Interviewer: One lysine stands out on this face of peptide deformylase: it lies on a strand where the binder's N-terminus, first helix and second strand all meet it.

The target sequence is: MAIRTICKYPDPVLRQKAKKIPLVDKSIRILVEDMIETMKDNCGCGLAAPQVGVSLRCIVIGMPEEEPYAIINPEFVKRVGEREIEEACLSVPELAGSVKRSESVIVKGLDKNGKPIRVKGRELLSQALEHEIDHLNGVLFIDRVESPEKLRKRKKMKEEEETTETSTSASPDK

The starting design, an 82-residue minibinder, is: DPDDLSDLDRPEGEVPDRQEYIDENGERVIVIRGRRMRRMMERLRPEYRRRYGPHDNMQDMMEFYQMMRRRDPEFFERLRRQ

The two are predicted to dock like this:
Amino acid sequence: MAIRTICKYPDPVLRQKAKKIPLVDKSIRILVEDMIETMKDNCGCGLAAPQVGVSLRCIVIGMPEEEPYAIINPEFVKRVGEREIEEACLSVPELAGSVKRSESVIVKGLDKNGKPIRVKGRELLSQALEHEIDHLNGVLFIDRVESPEKLRKRKKMKEEEETTETSTSASPDK
Amino acid sequence: DPDDLSDLDRPEGEVPDRQEYIDENGERVIVIRGRRMRRMMERLRPEYRRRYGPHDNMQDMMEFYQMMRRRDPEFFERLRRQ
Repeated sequence: MAIRTICKYPDPVLRQKAKKIPLVDKSIRILVEDMIETMKDNCGCGLAAPQVGVSLRCIVIGMPEEEPYAIINPEFVKRVGEREIEEACLSVPELAGSVKRSESVIVKGLDKNGKPIRVKGRELLSQALEHEIDHLNGVLFIDRVESPEKLRKRKKMKEEEETTETSTSASPDK
Repeated sequence: DPDDLSDLDRPEGEVPDRQEYIDENGERVIVIRGRRMRRMMERLRPEYRRRYGPHDNMQDMMEFYQMMRRRDPEFFERLRRQ
């Protein structure tokens, strides 16, 4: 298992239409393992293979408190509803924006063992699935932001780290 | 029906948030209802917004979730008991 480098916009790999995977073999299983570890290291709940420089149709999903999994050659079976939600992307680290997404989806594909899998999800999972499958088609969330005022600079959270650790580590002896 | 989305609305006490089974065609079906996850995010959002302002997105919330899990486990444990 290895952490892989996240490709950042405007890297050309993010704009390619990814190729179908004809067989889920050992190399694909290694890719899946690396993508899951890379996703976890970056605090993501989804990652697509183009984001790690591999133009193949493979995504991984890891919802909080749930076992992560892969969907190989994912396709939408059904999309229902619409809502506007905020998105950011590891491959576009400076920006966030509001995009329209389906409320619920059904996606089919293969799991890491090459067996058929079908995923039904709403809200957060529905958003993650659409976002990651867009990557396989060379689409970034910034392409789906409908007007300039819905796109903004992303805030960073690093300023509180030192204060929190000092307080927490000293606590139990009192 | 593998293509029916209505089972995502099953009551929390009847089915788990994540359910896996093999359907009649041999396909593995994963259903993620996300009710506990949604409640956790709604409880985290006020604290996120107090610290960082009113605009949140899924990636920022995930980073905040992981930070809180690591740095303030007492707060996180209170969230889990709800």

How do they fit together?

Designer: That lysine is target K120. The binder's second strand pairs with target P116 to K120, while its third helix lies against target C43, C45 and P64. All structures here are predicted, and the binding outcomes are computed from them rather than measured.

Interviewer: What does the binder mutation Y48H do?

Designer: It is predicted to be neutral. Y48, in the second helix, rests against target M157, whereas histidine finds no lasting partner. That contact appears dispensable, and the starting design stays.

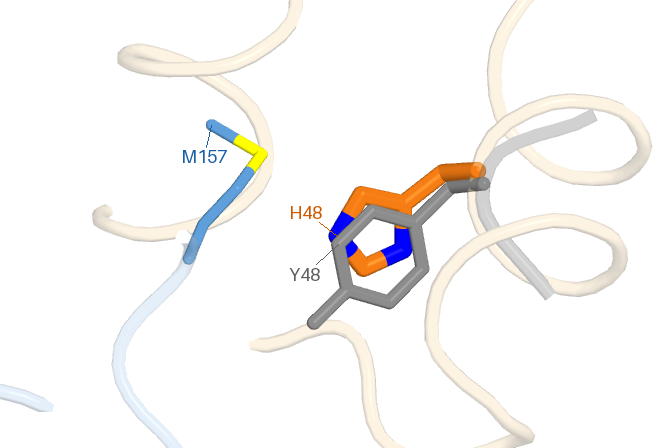
Y48H beside target M157, with the old side chain gray, the new one orange and target residues blue. Here and below, any dashes link polar atoms that lie close in one sampled model; only those that persist from model to model count as bonds in the text.

Interviewer: And M62R, in the third helix?

Designer: Predicted affinity is lower, so it is dropped. Methionine lies against target C45 and P64. Arginine also reaches target C43 and G44, but binder R18 loses its salt bridge to target E66. A charge probably suits this uncharged patch poorly.

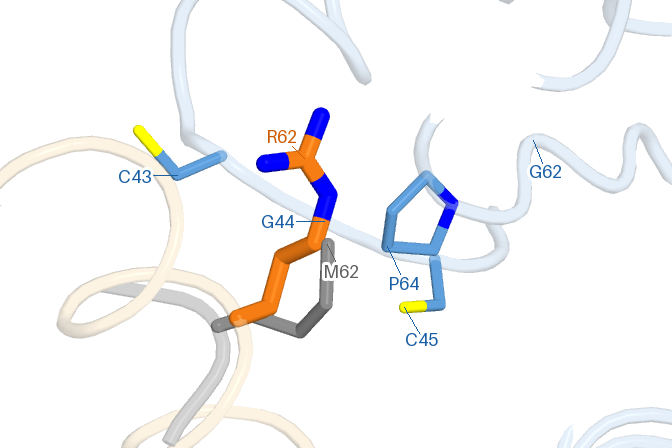
M62R with target C43, G44, C45 and P64.

Interviewer: How does L8F/D56E fare?

Designer: Predicted binding is about unchanged, and neither mutation is kept. In the first helix, phenylalanine covers target K120, G121 and R122 just as leucine does. Either acid at loop position 56 only grazes target E86.

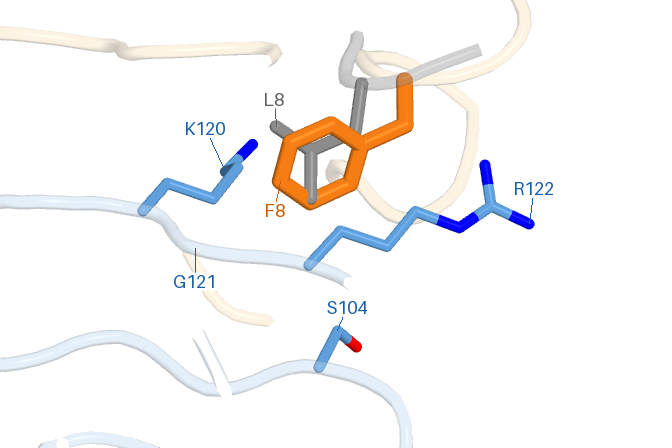
L8F with target S104, K120, G121 and R122.

Interviewer: What about Q59R?

Designer: It is predicted to diminish binding. Q59, in the third helix, hydrogen-bonds to the backbone of target N42 and C43. Arginine gives up those bonds and brings its positive charge near target R154, and the binder shifts position. Lost bonding and repulsion may both contribute, so glutamine stays.

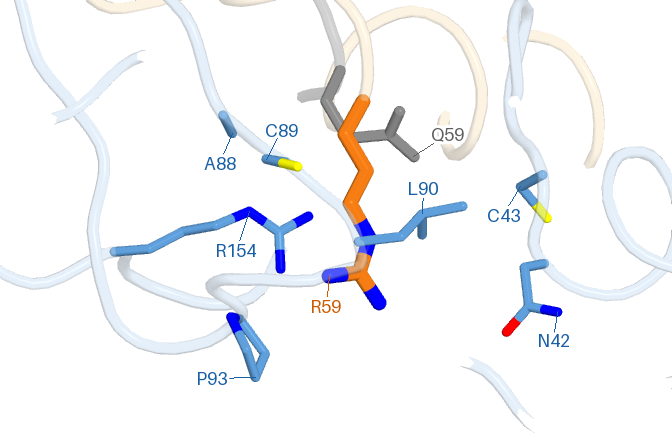
Q59R with target N42, C43, A88, L90 and R154.

Interviewer: What happens with D4S/R35Y?

Designer: This candidate is predicted to boost binding and becomes the best design so far. Serine preserves the N-terminal loop's backbone bond to target K120. In the second helix, tyrosine brushes target R122, where arginine has no stable contact. Binder L8 and R33 gain backbone bonds to that R122, and binder M41 meets target L124, though binder R18 leaves target E66. Removing a positive charge near target R122 may help, but neither mutation is tested alone.

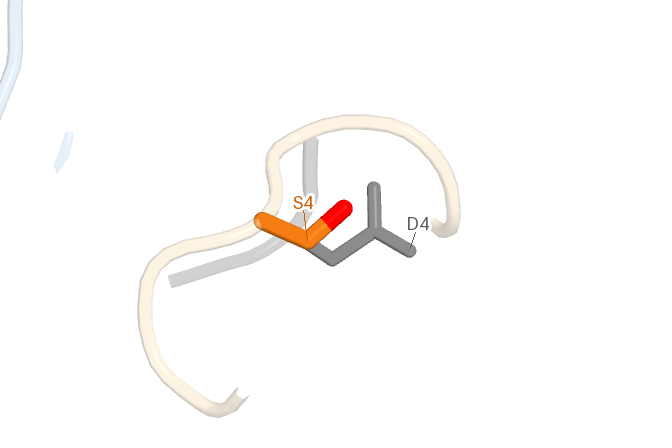
D4S, with no target residue close enough to be drawn.

Interviewer: On that background, what does V29Q/M37F do?

Designer: The pair is predicted to be deleterious and is set aside. On the second strand, valine's contact with target K120 gives way to glutamine's faint ones with P116 and R118. In the second helix, phenylalanine keeps methionine's target partners, M63, P64 and L124. Binder P2 and R33 lose backbone bonds to the target, which either mutation could cause.

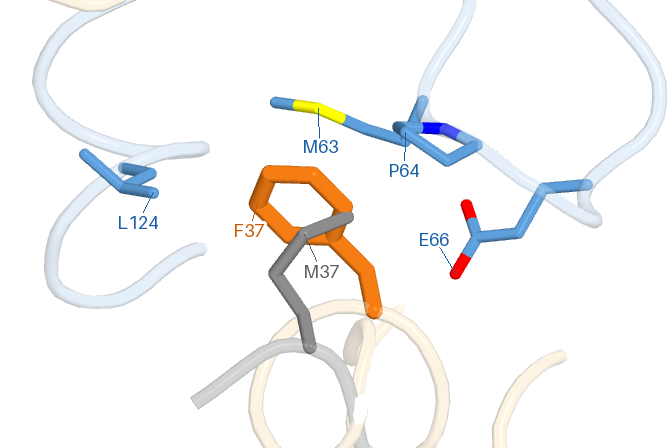
M37F with target M63, P64, E66 and L124.

Interviewer: And L5F/Y35R?

Designer: By the model, it is less likely to bind, so L5 and Y35 stay. In the first helix, phenylalanine occupies leucine's patch of target K78, V80, S104 and I106, adding V105. Restored R35 has no stable partner, and the backbone bonds from binder L8 and R33 to target R122 disappear. That fits a role for Y35, although the bulkier F5 could also be responsible.

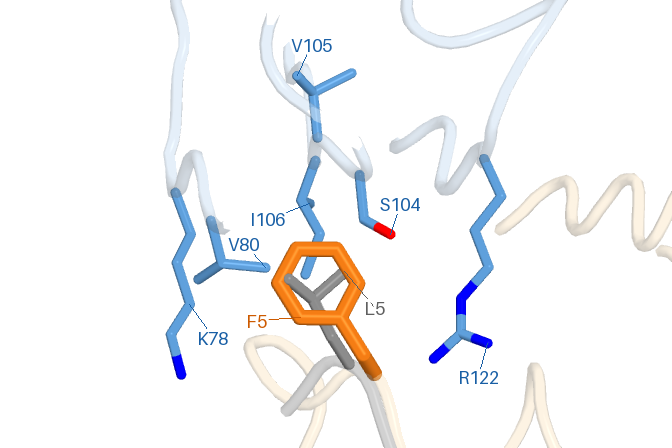
L5F with target K78, V80, S104, V105 and I106.

Interviewer: What comes of I32F, on the second strand?

Designer: Predicted affinity is higher, making this the best design so far. Isoleucine touches target Y69 and L125, while phenylalanine spans target M63 and L125. Its backbone keeps the bond to target K120 and adds one to R122, as binder R33 loses its own. Binder I30 now meets target Y69. The larger ring seems to fill this hydrophobic space while extending the strand pairing.

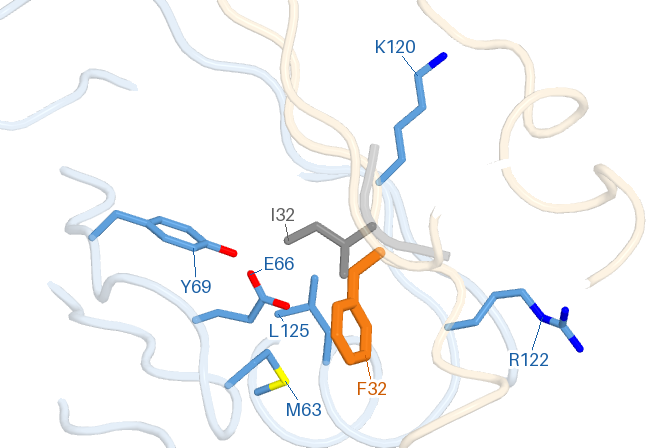
I32F with target M63, Y69, K120, R122 and L125.

Interviewer: How about L5N/I30L/Q66M?

Designer: Together they are predicted to diminish binding, and none is kept. Asparagine trades leucine's broad nonpolar contact for a hydrogen bond to target S104. L30 preserves the strand pairing, and M66, in the third helix, touches target C43 as glutamine does. Losing L5 is the likeliest cause, though it is not isolated.

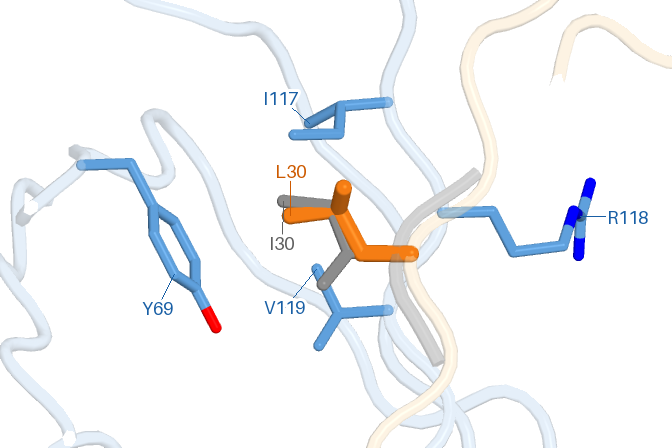
I30L with target Y69, I117, R118 and V119.

Interviewer: Where does V29R/M37Y land?

Designer: It is predicted to be neutral and is not adopted. Arginine leans on target R118, which valine now only skims, and tyrosine adds target L124 to methionine's contact with P64. Binder R36 loses a salt bridge to target E65, so gains and losses may cancel.

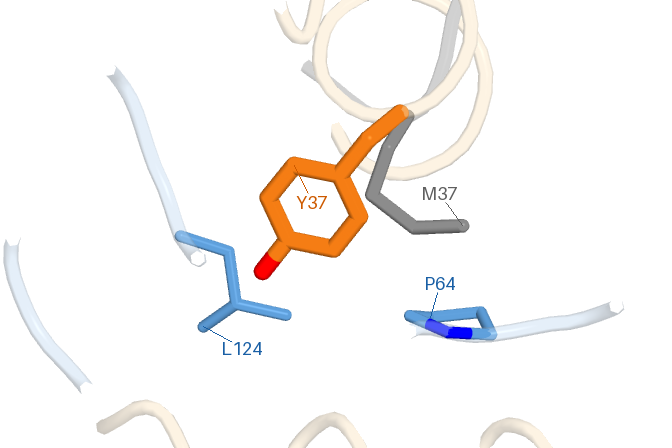
M37Y with target P64 and L124.

Interviewer: What about L8E/Q59E?

Designer: Predicted affinity falls, so both are discarded. E8 loses leucine's hold on target K120 through R122. E59 sits against target A88 and L90 without the bonds to the N42 and C43 backbone, plausibly because glutamate lacks glutamine's hydrogen-bond donor. Either loss could matter.

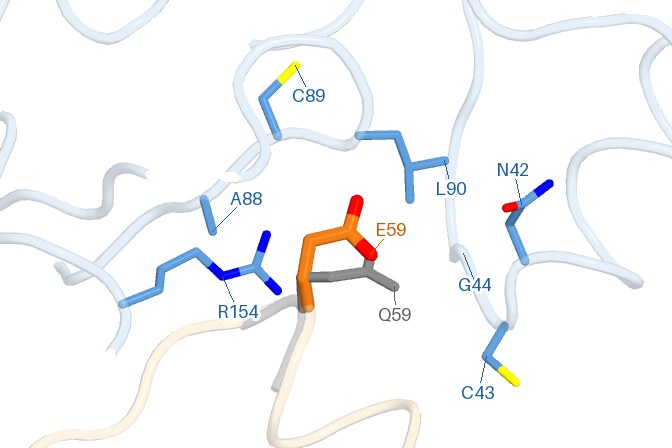
Q59E with target N42, C43, A88 and L90.

Interviewer: And D3E/G34Y/M58R?

Designer: This candidate is predicted to be deleterious and goes no further. In the loops, E3 loses aspartate's salt bridge to target R118, while Y34 meets target E123 and L124, where glycine hardly engages. At the start of the third helix, R58 gains a salt bridge to target E132 but loses methionine's backbone bond to target E86. Burying arginine may cost more than it returns, though the mutations cannot be separated.

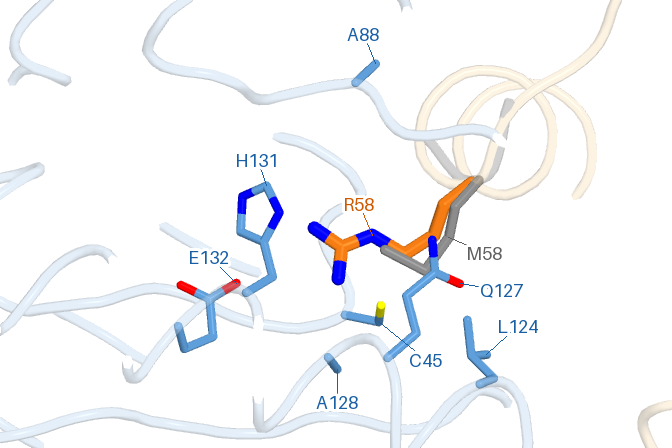
M58R with target C45, L124, Q127, H131 and E132.

Interviewer: What does D7E/E27W/R51I change?

Designer: Predicted affinity is about the same, so the best design so far stands. E7 keeps aspartate's salt bridge to target K120. On the second strand, W27 exchanges a salt bridge with target R118 for wider contact, taking in target K108 and I117, perhaps an even trade. Neither residue at binder position 51 holds the target.

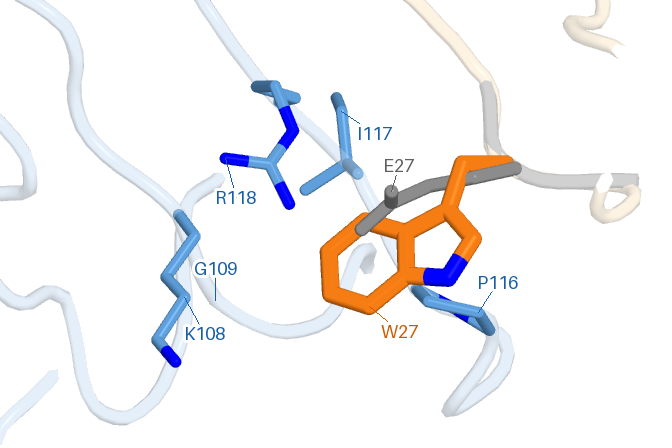
E27W with target K108, P116, I117 and R118.

Interviewer: And M67R, in the third helix?

Designer: It is predicted to be neutral, and methionine stays. Arginine keeps the contact with target M157 and adds a hydrogen bond to its backbone, apparently with little net return.

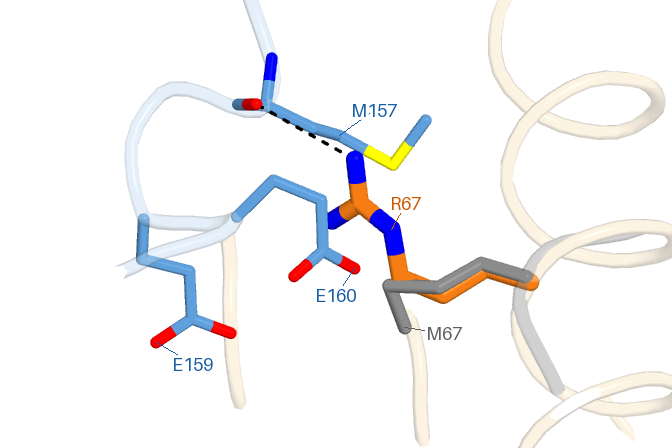
M67R with target M157, E159 and E160.

Interviewer: How does D23N/Q66D/D72E do?

Designer: It is predicted to be beneficial and is carried forward. N23, on the first strand, gains a glancing contact with target R118. D66 touches target C43 as glutamine does, and loop position 72 remains unengaged. Elsewhere, binder Y48 regains target M157 and binder M62 regains target C45. These contacts do not clearly explain the gain, and no single mutation can take the credit.

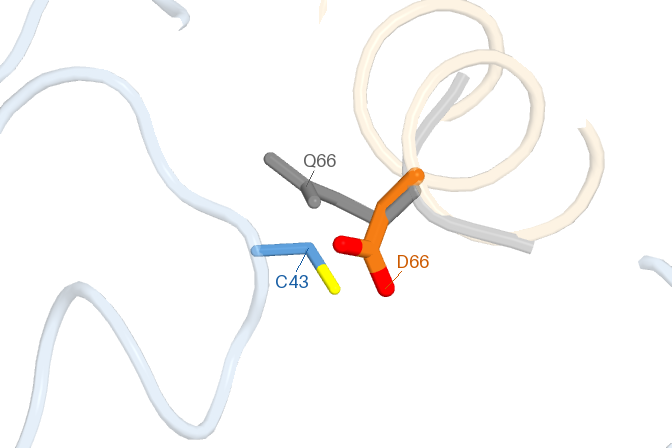
Q66D with target C43.

Interviewer: Which design is best overall?

Designer: The one carrying D4S/D23N/I32F/R35Y/Q66D/D72E. By the model, it is far more likely to bind than the starting design, and its interface is predicted with confidence.

Its sequence is: DPDSLSDLDRPEGEVPDRQEYINENGERVIVFRGYRMRRMMERLRPEYRRRYGPHDNMQDMMEFYDMMRRREPEFFERLRRQ

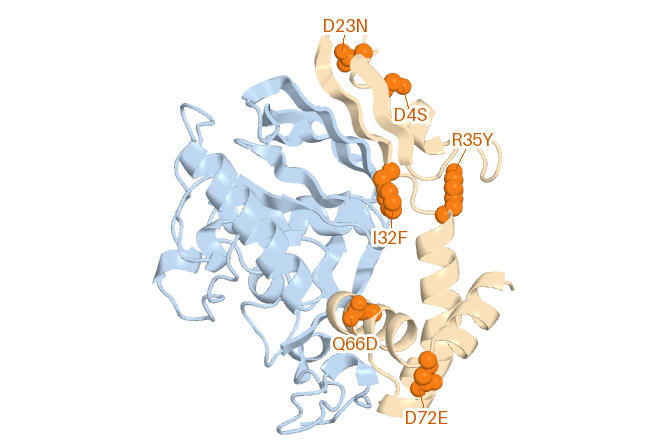
The final complex, with the target pale blue, the binder pale orange and side chains that differ from the start as orange spheres.

Interviewer: So what does this target want from a binder?

Designer: The predictions favor a strand paired along target P116 to R122, with phenylalanine at binder position 32 against target M63 and L125. That is the only gain traced to a single mutation. In the third helix, they favor methionine at 62 beside target C45 and P64, and glutamine at 59 bonding to the target backbone. Arginine is best avoided at both.

With less certainty, since the evidence comes from combined mutations, they favor leucines at binder positions 5 and 8 over polar residues, methionine at 58, and keeping S4 with Y35 and N23 with D66 and E72. Around these, binder D3, D7 and D60 pair with target R118, K120 and R154, respectively. Extra contacts alone do not reliably raise predicted affinity, especially when they bring charge into a nonpolar patch or displace a backbone hydrogen bond.